The target is a Dps family protein from Microcella: MATVTAAPQGAKTAELTKGVAAHLTPVVIDLMALAVEGKQAHWHVRGVNFMPVHELLDALVDHAREFSDLAAERIVTLGQPLDARVATIGATTTVPAVSEGFQSTDALVAEVIAGIDATLVTLRSAIDELDEIDPVSQDLAIAITAALEKDRWFLFAHIAA

The starting design is a minibinder of 81 residues: QYSAEELQAFMEATRELMFGSRYSRRALRRLRAAMRSSIGDTPGLRSAMRNALRHVARNDPDPEAREEARELLEELERSEQ

A model of the two together, with the target as the first chain:
């Protein structure tokens, strides 16, 4: 990979901006994977509570796409590149694949929540590491975390007996 | 073919494993039981199971939990072949 980077913006150093890229890139990758897996689930969910789960899954996908863009643009704003091409996402994401084909509401909700939880672990690591590197990037990861926890709550409520 | 209660127990166990709960060994036992049930026959739930086990094997503060997770991963992978 070419190591020539754009000049860091503001008072940021090259070391600081590389740290941001290192810790936010896994977040971008997991969010992009979550959007793909969430959309797959959105298409194939059937059964009890179909309509609200169908809509919640699509809302999650919209959030994941939006958050992936915000995280990626933070990296490039600081002058650092990232690699989030399809092959890289497939090779490095921590988000597990959902079941193929038509599935019951409870199964797909559980599978998507596993994807949210994987993404939340990645976000927790980023929040911890960014605390001493770049509070602005940390603030972004915190905001994404809160939003995904809300999405998780809405989905989990459909599994409760 | 799993019940709602079985699915919820599986989800609680995987969440405990993913977030480093002090109940990791207990959660690993519950996940082993799920692996051997119809939950373990559902591809996406197996994927979630594998992901939680990988996380524990790499990151759990309890070395016995890490070793047990590795053993369960080997068992899971053998059952897929």
């Amino acid at each position: 990979m070419a190591t020539v980077t754009a000049a860091p913006q503001g008072a940021k150093t090259a070391e600081l901006t590389k740290g941001v890229a290192a810790h936010l890139t896994p977040v971008v990758i997991d969010l992009m994977a979550l959007a793909v897996e969430g959309k797959q689930a959105h298409w194939h969910v059937r059964g009890v509570n179909f309509m609200p789960v169908h809509e919640l899954l699509d809302a999650l996908v919209d959030h994941a796409r939006e958050f992936s863009d915000l995280a990626a643009e933070r990296i490039v704003t600081l002058g650092q590149p990232l690699d989030a091409r399809v092959a890289t996402i497939g090779a490095t994401t921590t988000v597990p694949a959902v079941s193929e084909g038509f599935q019951s509401t409870d199964a797909l909700v559980a599978e998507v929540i596993a994807g949210i939880d994987a993404t939340l672990v990645t976000l927790r690591s980023a929040i911890d590491e960014l605390d001493e590197i770049d509070p602005v990037s940390q603030d972004l990861a915190i905001a994404i975390t809160a939003a995904l926890e809300k999405d998780r709550w809405f989905l989990f409520a459909h599994i409760a007996a | 073919q799993y019940s709602a209660e079985e699915l919820q127990a599986f989800m609680e166990a995987t969440r405990e494993l993913m977030f480093g709960s002090r109940y990791s060994r207990r959660a690993l036992r519950r996940l082993r039981a799920a692996m051997r049930s119809s939950i373990g026959d559902t591809p996406g739930l197996r994927s979630a199971m594998r992901n939680a086990l990988r996380h524990v094997a790499r990151n759990d503060p309890d070395p016995e939990a890490r070793e047990e997770a590795r053993e369960l991963l080997e068992e899971l992978e053998r059952s897929e072949q």

The site is mostly helical. On the target it runs from D106 to R124, takes in R152 to I159, and includes a loop from T94 to S99. Binder helix 1 lays L7, M11, R15, M18 and F19 along the helical surface. From binder helix 3, G44, S47 and N51 meet the loop, while L45 and H55 touch the target's E111 and V121.

All structures and binding outcomes here are computed predictions, and none has been tested by experiment. Each round mutates the baseline, meaning the best design so far.

We begin with Q8→N in helix 1, a variant predicted to associate with the target as readily as the baseline. Q8 only grazes the target's F156. The shorter asparagine hydrogen bonds to the backbone of target I159 and rests against A161, but these contacts bring no net benefit, and Q8 stays.

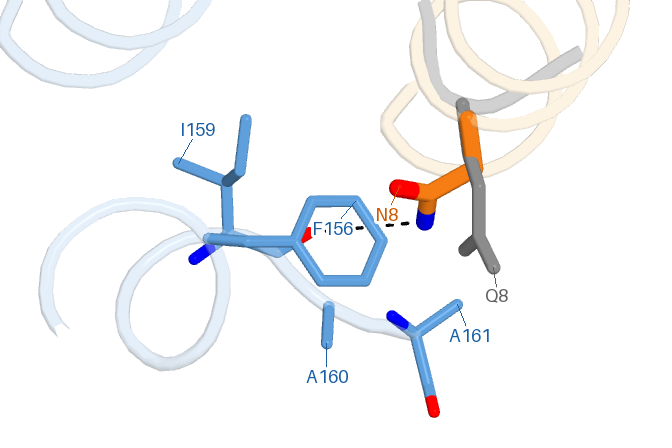
Q8→N beside target F156, I159, A160 and A161, with the old side chain gray, the new one orange and the target's residues blue. These views use one predicted model apiece and draw its polar contacts as dashes; only those that persist from model to model count as bonds in the text.

The G44→Y variant looks, in the prediction, like a far worse binder than the baseline. G44, in helix 3, makes a backbone hydrogen bond to the target's S99. With tyrosine, no reliable bound arrangement emerges. Glycine lets a backbone come very close to its partner, and an aromatic ring probably has no room here.

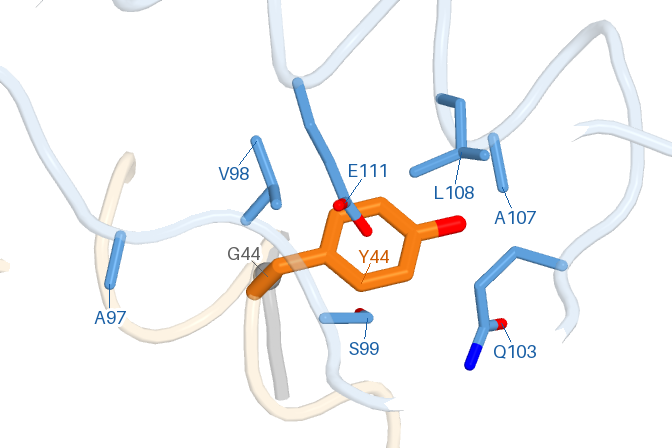
G44→Y laid onto the earlier design's pose, near target A97, V98, S99, A107 and E111.

For H55→M, the model expects binding to fall sharply. H55, further along helix 3, lies against the target's V121. Methionine would seem a reasonable partner for valine, yet the variant cannot be placed on the target with confidence. That contact does not explain so large an effect, though histidine's shape or polarity may matter.

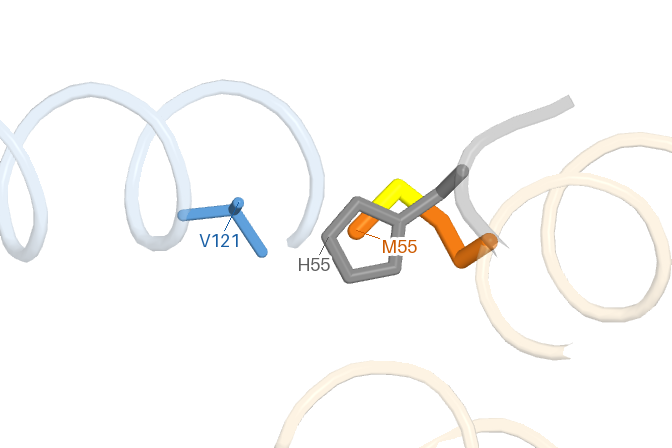
H55→M next to target V121.

The next round combines F19→L, M35→L and T42→N, and this variant is predicted to associate less readily than the baseline. F19, in helix 1, covers the target's D117, L120, V121 and R124. Leucine keeps L120 and V121 and makes a backbone hydrogen bond to R124, but gives up D117. Position 35, in helix 2, has no lasting target contact either way, and loop position 42 loses its faint touch on target S99 and E111. Binder R15 also loses its salt bridge to target D117. With three mutations together, we cannot assign the blame.

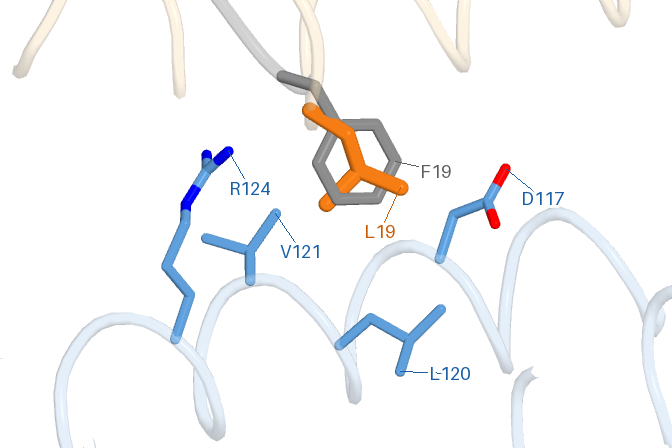
F19→L with target D117, L120, V121 and R124.

As modelled, R15→Y looks like a worse binder than the baseline. R15 forms a salt bridge with the target's D117 while lying against the like-charged R152. Tyrosine keeps the packing on R152 and removes the repulsion, and binder L7 gains contact with target I159. The salt bridge is gone, however, and arginine may simply suit this charged patch better than a neutral ring.

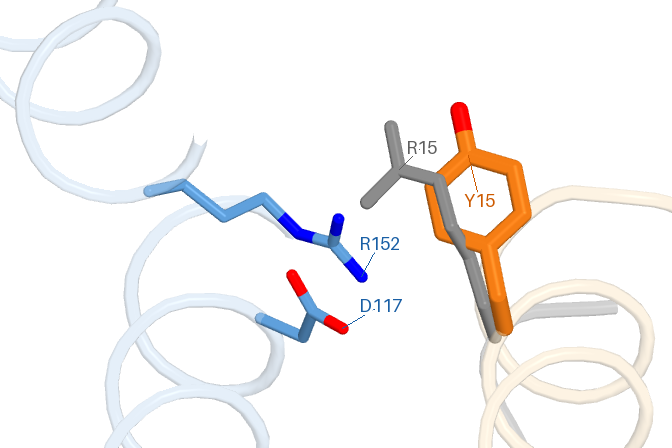
R15→Y with target D117 and R152.

With F19→V, binding is expected to fall. Where phenylalanine spreads across the target's D117, L120, V121 and R124, valine just brushes R124, and binder H55 loses contact with V121 too. Valine is probably too short to reach this surface, and its β-branched shape is also less comfortable in a helix.

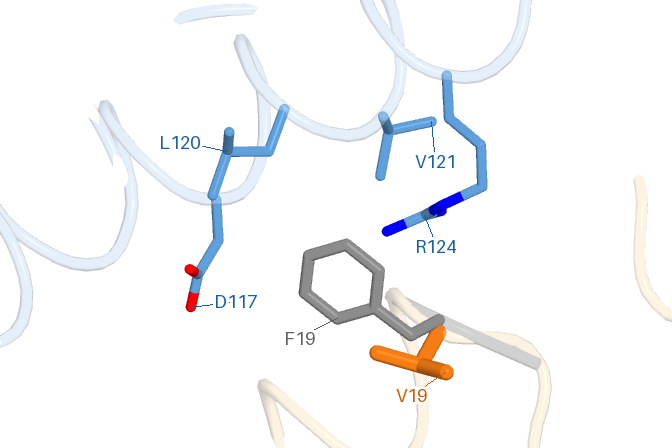
F19→V with target D117, L120, V121 and R124.

The M18→Y variant is predicted to associate far less readily than the baseline. M18, in helix 1, sits on the target's A118 and V121. Tyrosine keeps both, reaches D117 and makes a backbone hydrogen bond to R124, while binder L45 picks up target A110. These contacts do not account for the loss. Perhaps a rigid ring fits poorly where methionine can bend; either way, a longer contact list need not mean a better interface.

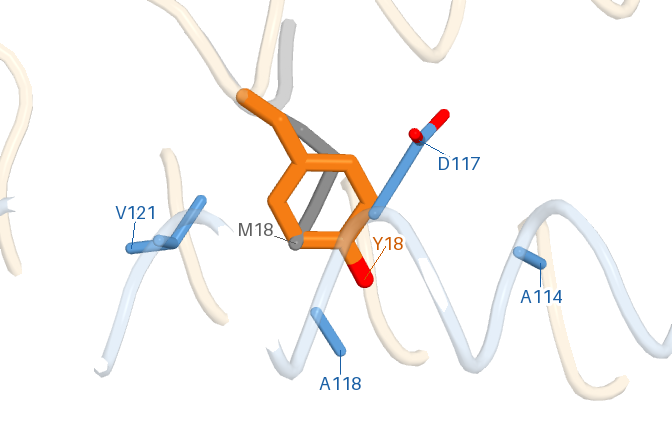
M18→Y with target A114, D117, A118 and V121.

In the prediction, S47→N looks like a better binder than the baseline. Both serine and asparagine hydrogen bond from helix 3 to the backbone of A97 in the target's loop, so the contacts show no cause. The longer amide may reach that backbone with better geometry. N47 joins the baseline.

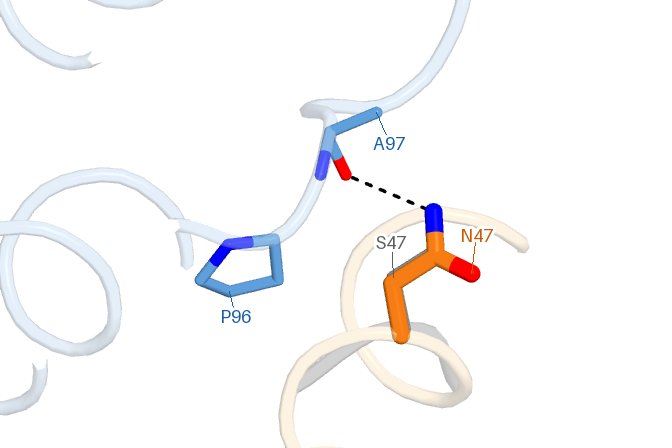
S47→N beside target P96 and A97.

For L7→Y, T42→N and H55→F together, the model expects binding to fall steeply. In the baseline, L7 rests on the target's D106 and A110, T42 skims S99 and E111, and H55 meets V121. The variant has no dependable binding pose. Tyrosine may crowd position 7, and replacing H55 was costly before, but this round cannot separate the causes.

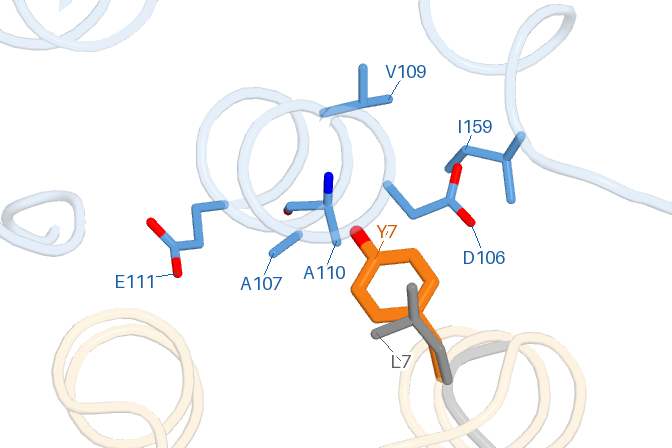
L7→Y laid onto the earlier design's pose, near target D106, A107, A110 and I159.

Q8→V gives a variant predicted to associate more readily than the baseline. Glutamine makes only glancing contact with the target's F156, A160 and A161. Valine settles against F156, and binder L7 gains target I159. Since asparagine made no difference here, the benefit probably comes from putting a nonpolar group on the aromatic ring, more than from shortening the side chain. V8 is carried forward.

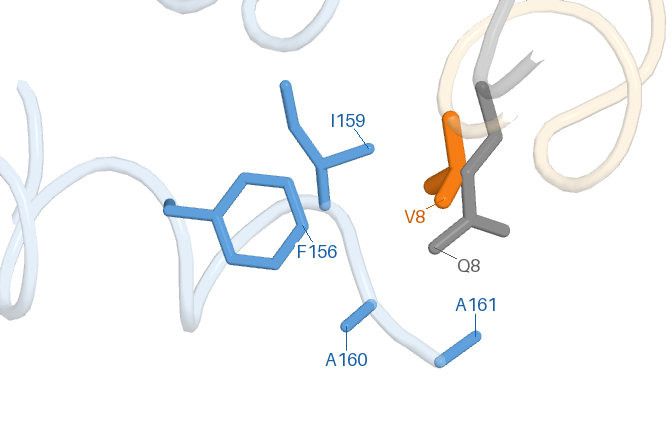
Q8→V with target F156, I159, A160 and A161.

The variant with A4→K, F19→L and N51→S looks, as computed, like a better binder than the baseline. A4 hardly reaches the target's I159, whereas lysine lies against it and forms a salt bridge with D106, using both its hydrocarbon stem and its charged tip. L19 retains the packing on target D117, L120 and R124 and the backbone hydrogen bond to R124, but lets go of V121. S51 rests on target P96, as asparagine did.

Elsewhere, binder M18 gains target D117 and H55 regains V121, while L7 loses I159 and R15 loses its salt bridge to D117. That bridge is evidently dispensable in this setting. K4 is a plausible source of the gain, but no mutation is isolated, and F19→L has now appeared in both a worse and a better variant. All three mutations enter the baseline.

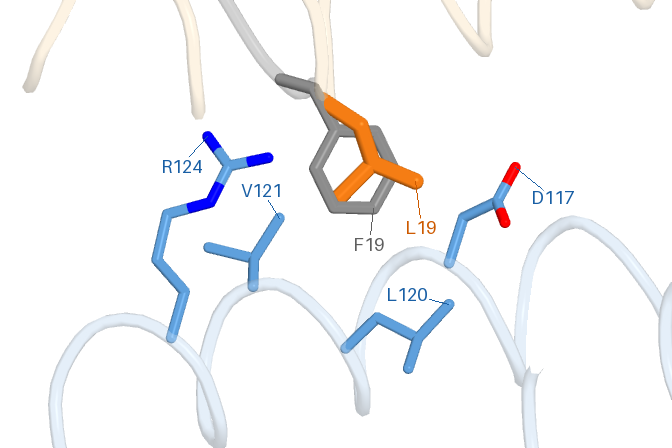
F19→L in this combination, with target D117, L120, V121 and R124.

For M35→L alone, the model expects binding to hold. Neither side chain makes lasting contact with the target from helix 2, and although binder L19 loses its packing on target R124, the net effect is negligible. M35 stays.

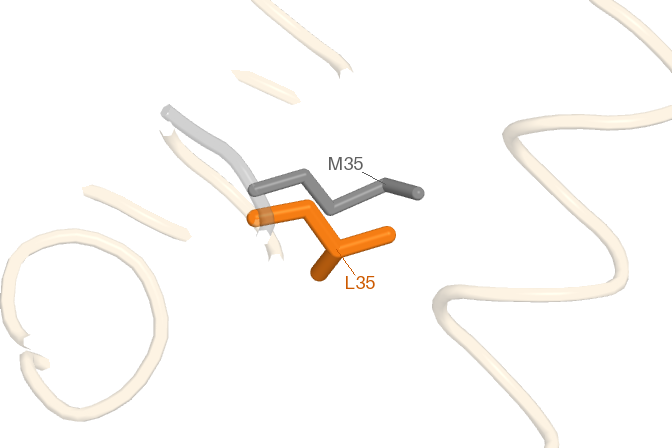
M35→L, with no target residue close enough to be drawn.

The M11→I variant is predicted to associate about as readily as the baseline. Both side chains fill the nonpolar patch formed by the target's A110, I113, F156 and I159. Around it, binder V8, L19 and L45 gain contact with target F156, V121 and A110 respectively, while M18 loses D117. The patch seems to accept either hydrophobic shape, and M11 remains.

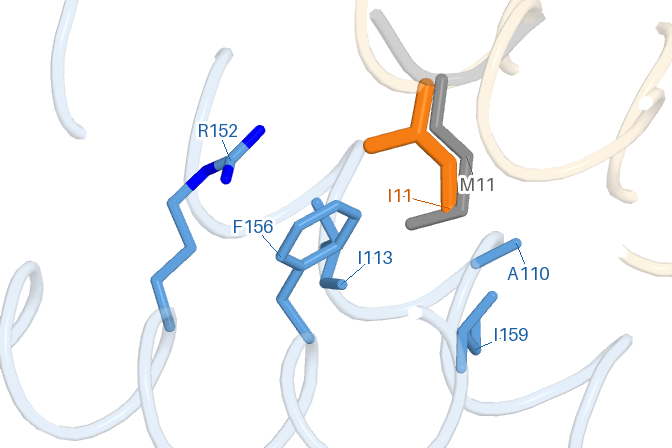
M11→I among target A110, I113, R152, F156 and I159.

On its own, T42→N looks in the model like neither a better nor a worse binder. Asparagine turns a faint touch on the target's S99 and E111 into a hydrogen bond with S99. Binder M18 gains a backbone hydrogen bond to target R124, while L19 loses its packing there. An exposed hydrogen bond often just replaces one with water, which may explain the tie. T42 is kept.

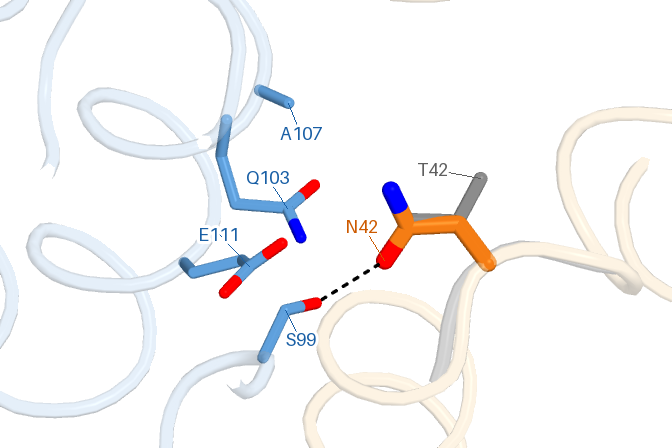
T42→N near target S99, Q103, A107 and E111.

With P43→S, binding is expected to hold. Proline, at the start of helix 3, only skims the target's S99, and serine skims S99 and E100. Neither engages the loop firmly, and the baseline is unchanged.

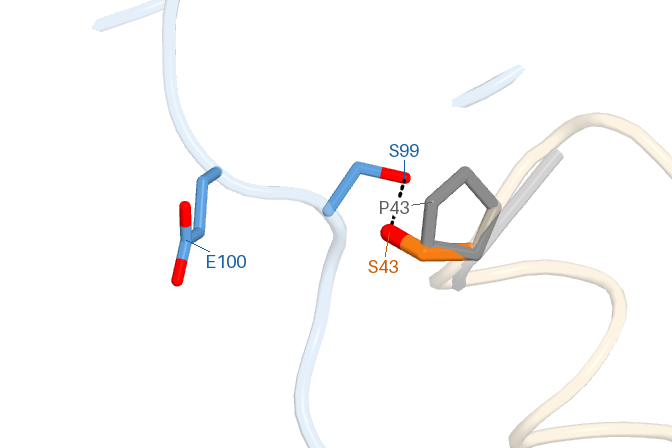
P43→S beside target S99 and E100.

The best design therefore carries A4→K, Q8→V, F19→L, S47→N and N51→S. Its interface is modelled with confidence, and it is predicted to bind far better than the starting design.

Its sequence is: QYSKEELVAFMEATRELMLGSRYSRRALRRLRAAMRSSIGDTPGLRNAMRSALRHVARNDPDPEAREEARELLEELERSEQ

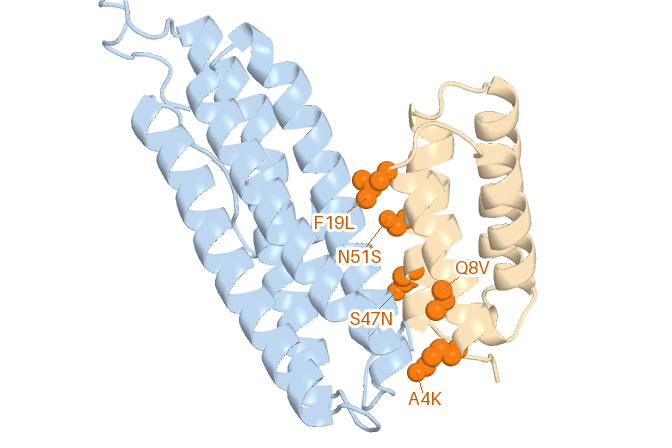
The final complex, with the target pale blue, the binder pale orange and the side chains that differ from the start as orange spheres.

What does this target want? Along binder helix 1, the predictions favor a largely nonpolar face: leucine at 7, valine at 8 near target F156, methionine or isoleucine at 11, and flexible methionine at 18. Position 19 needs enough reach for target L120 and R124, which phenylalanine or leucine supplies and valine does not. Arginine is preferred to tyrosine at 15, and lysine at 4 pairs with target D106, though it was tested only in combination.

On helix 3, the predictions favor glycine at 44 against target S99, asparagine at 47 for the backbone of target A97, and histidine at 55 beside target V121. Binder positions 35, 42 and 43 tolerate the substitutions tried singly, without gain. Above all, the predictions argue against adding aromatic bulk at 18 or 44 and against exchanging H55 for a nonpolar side chain.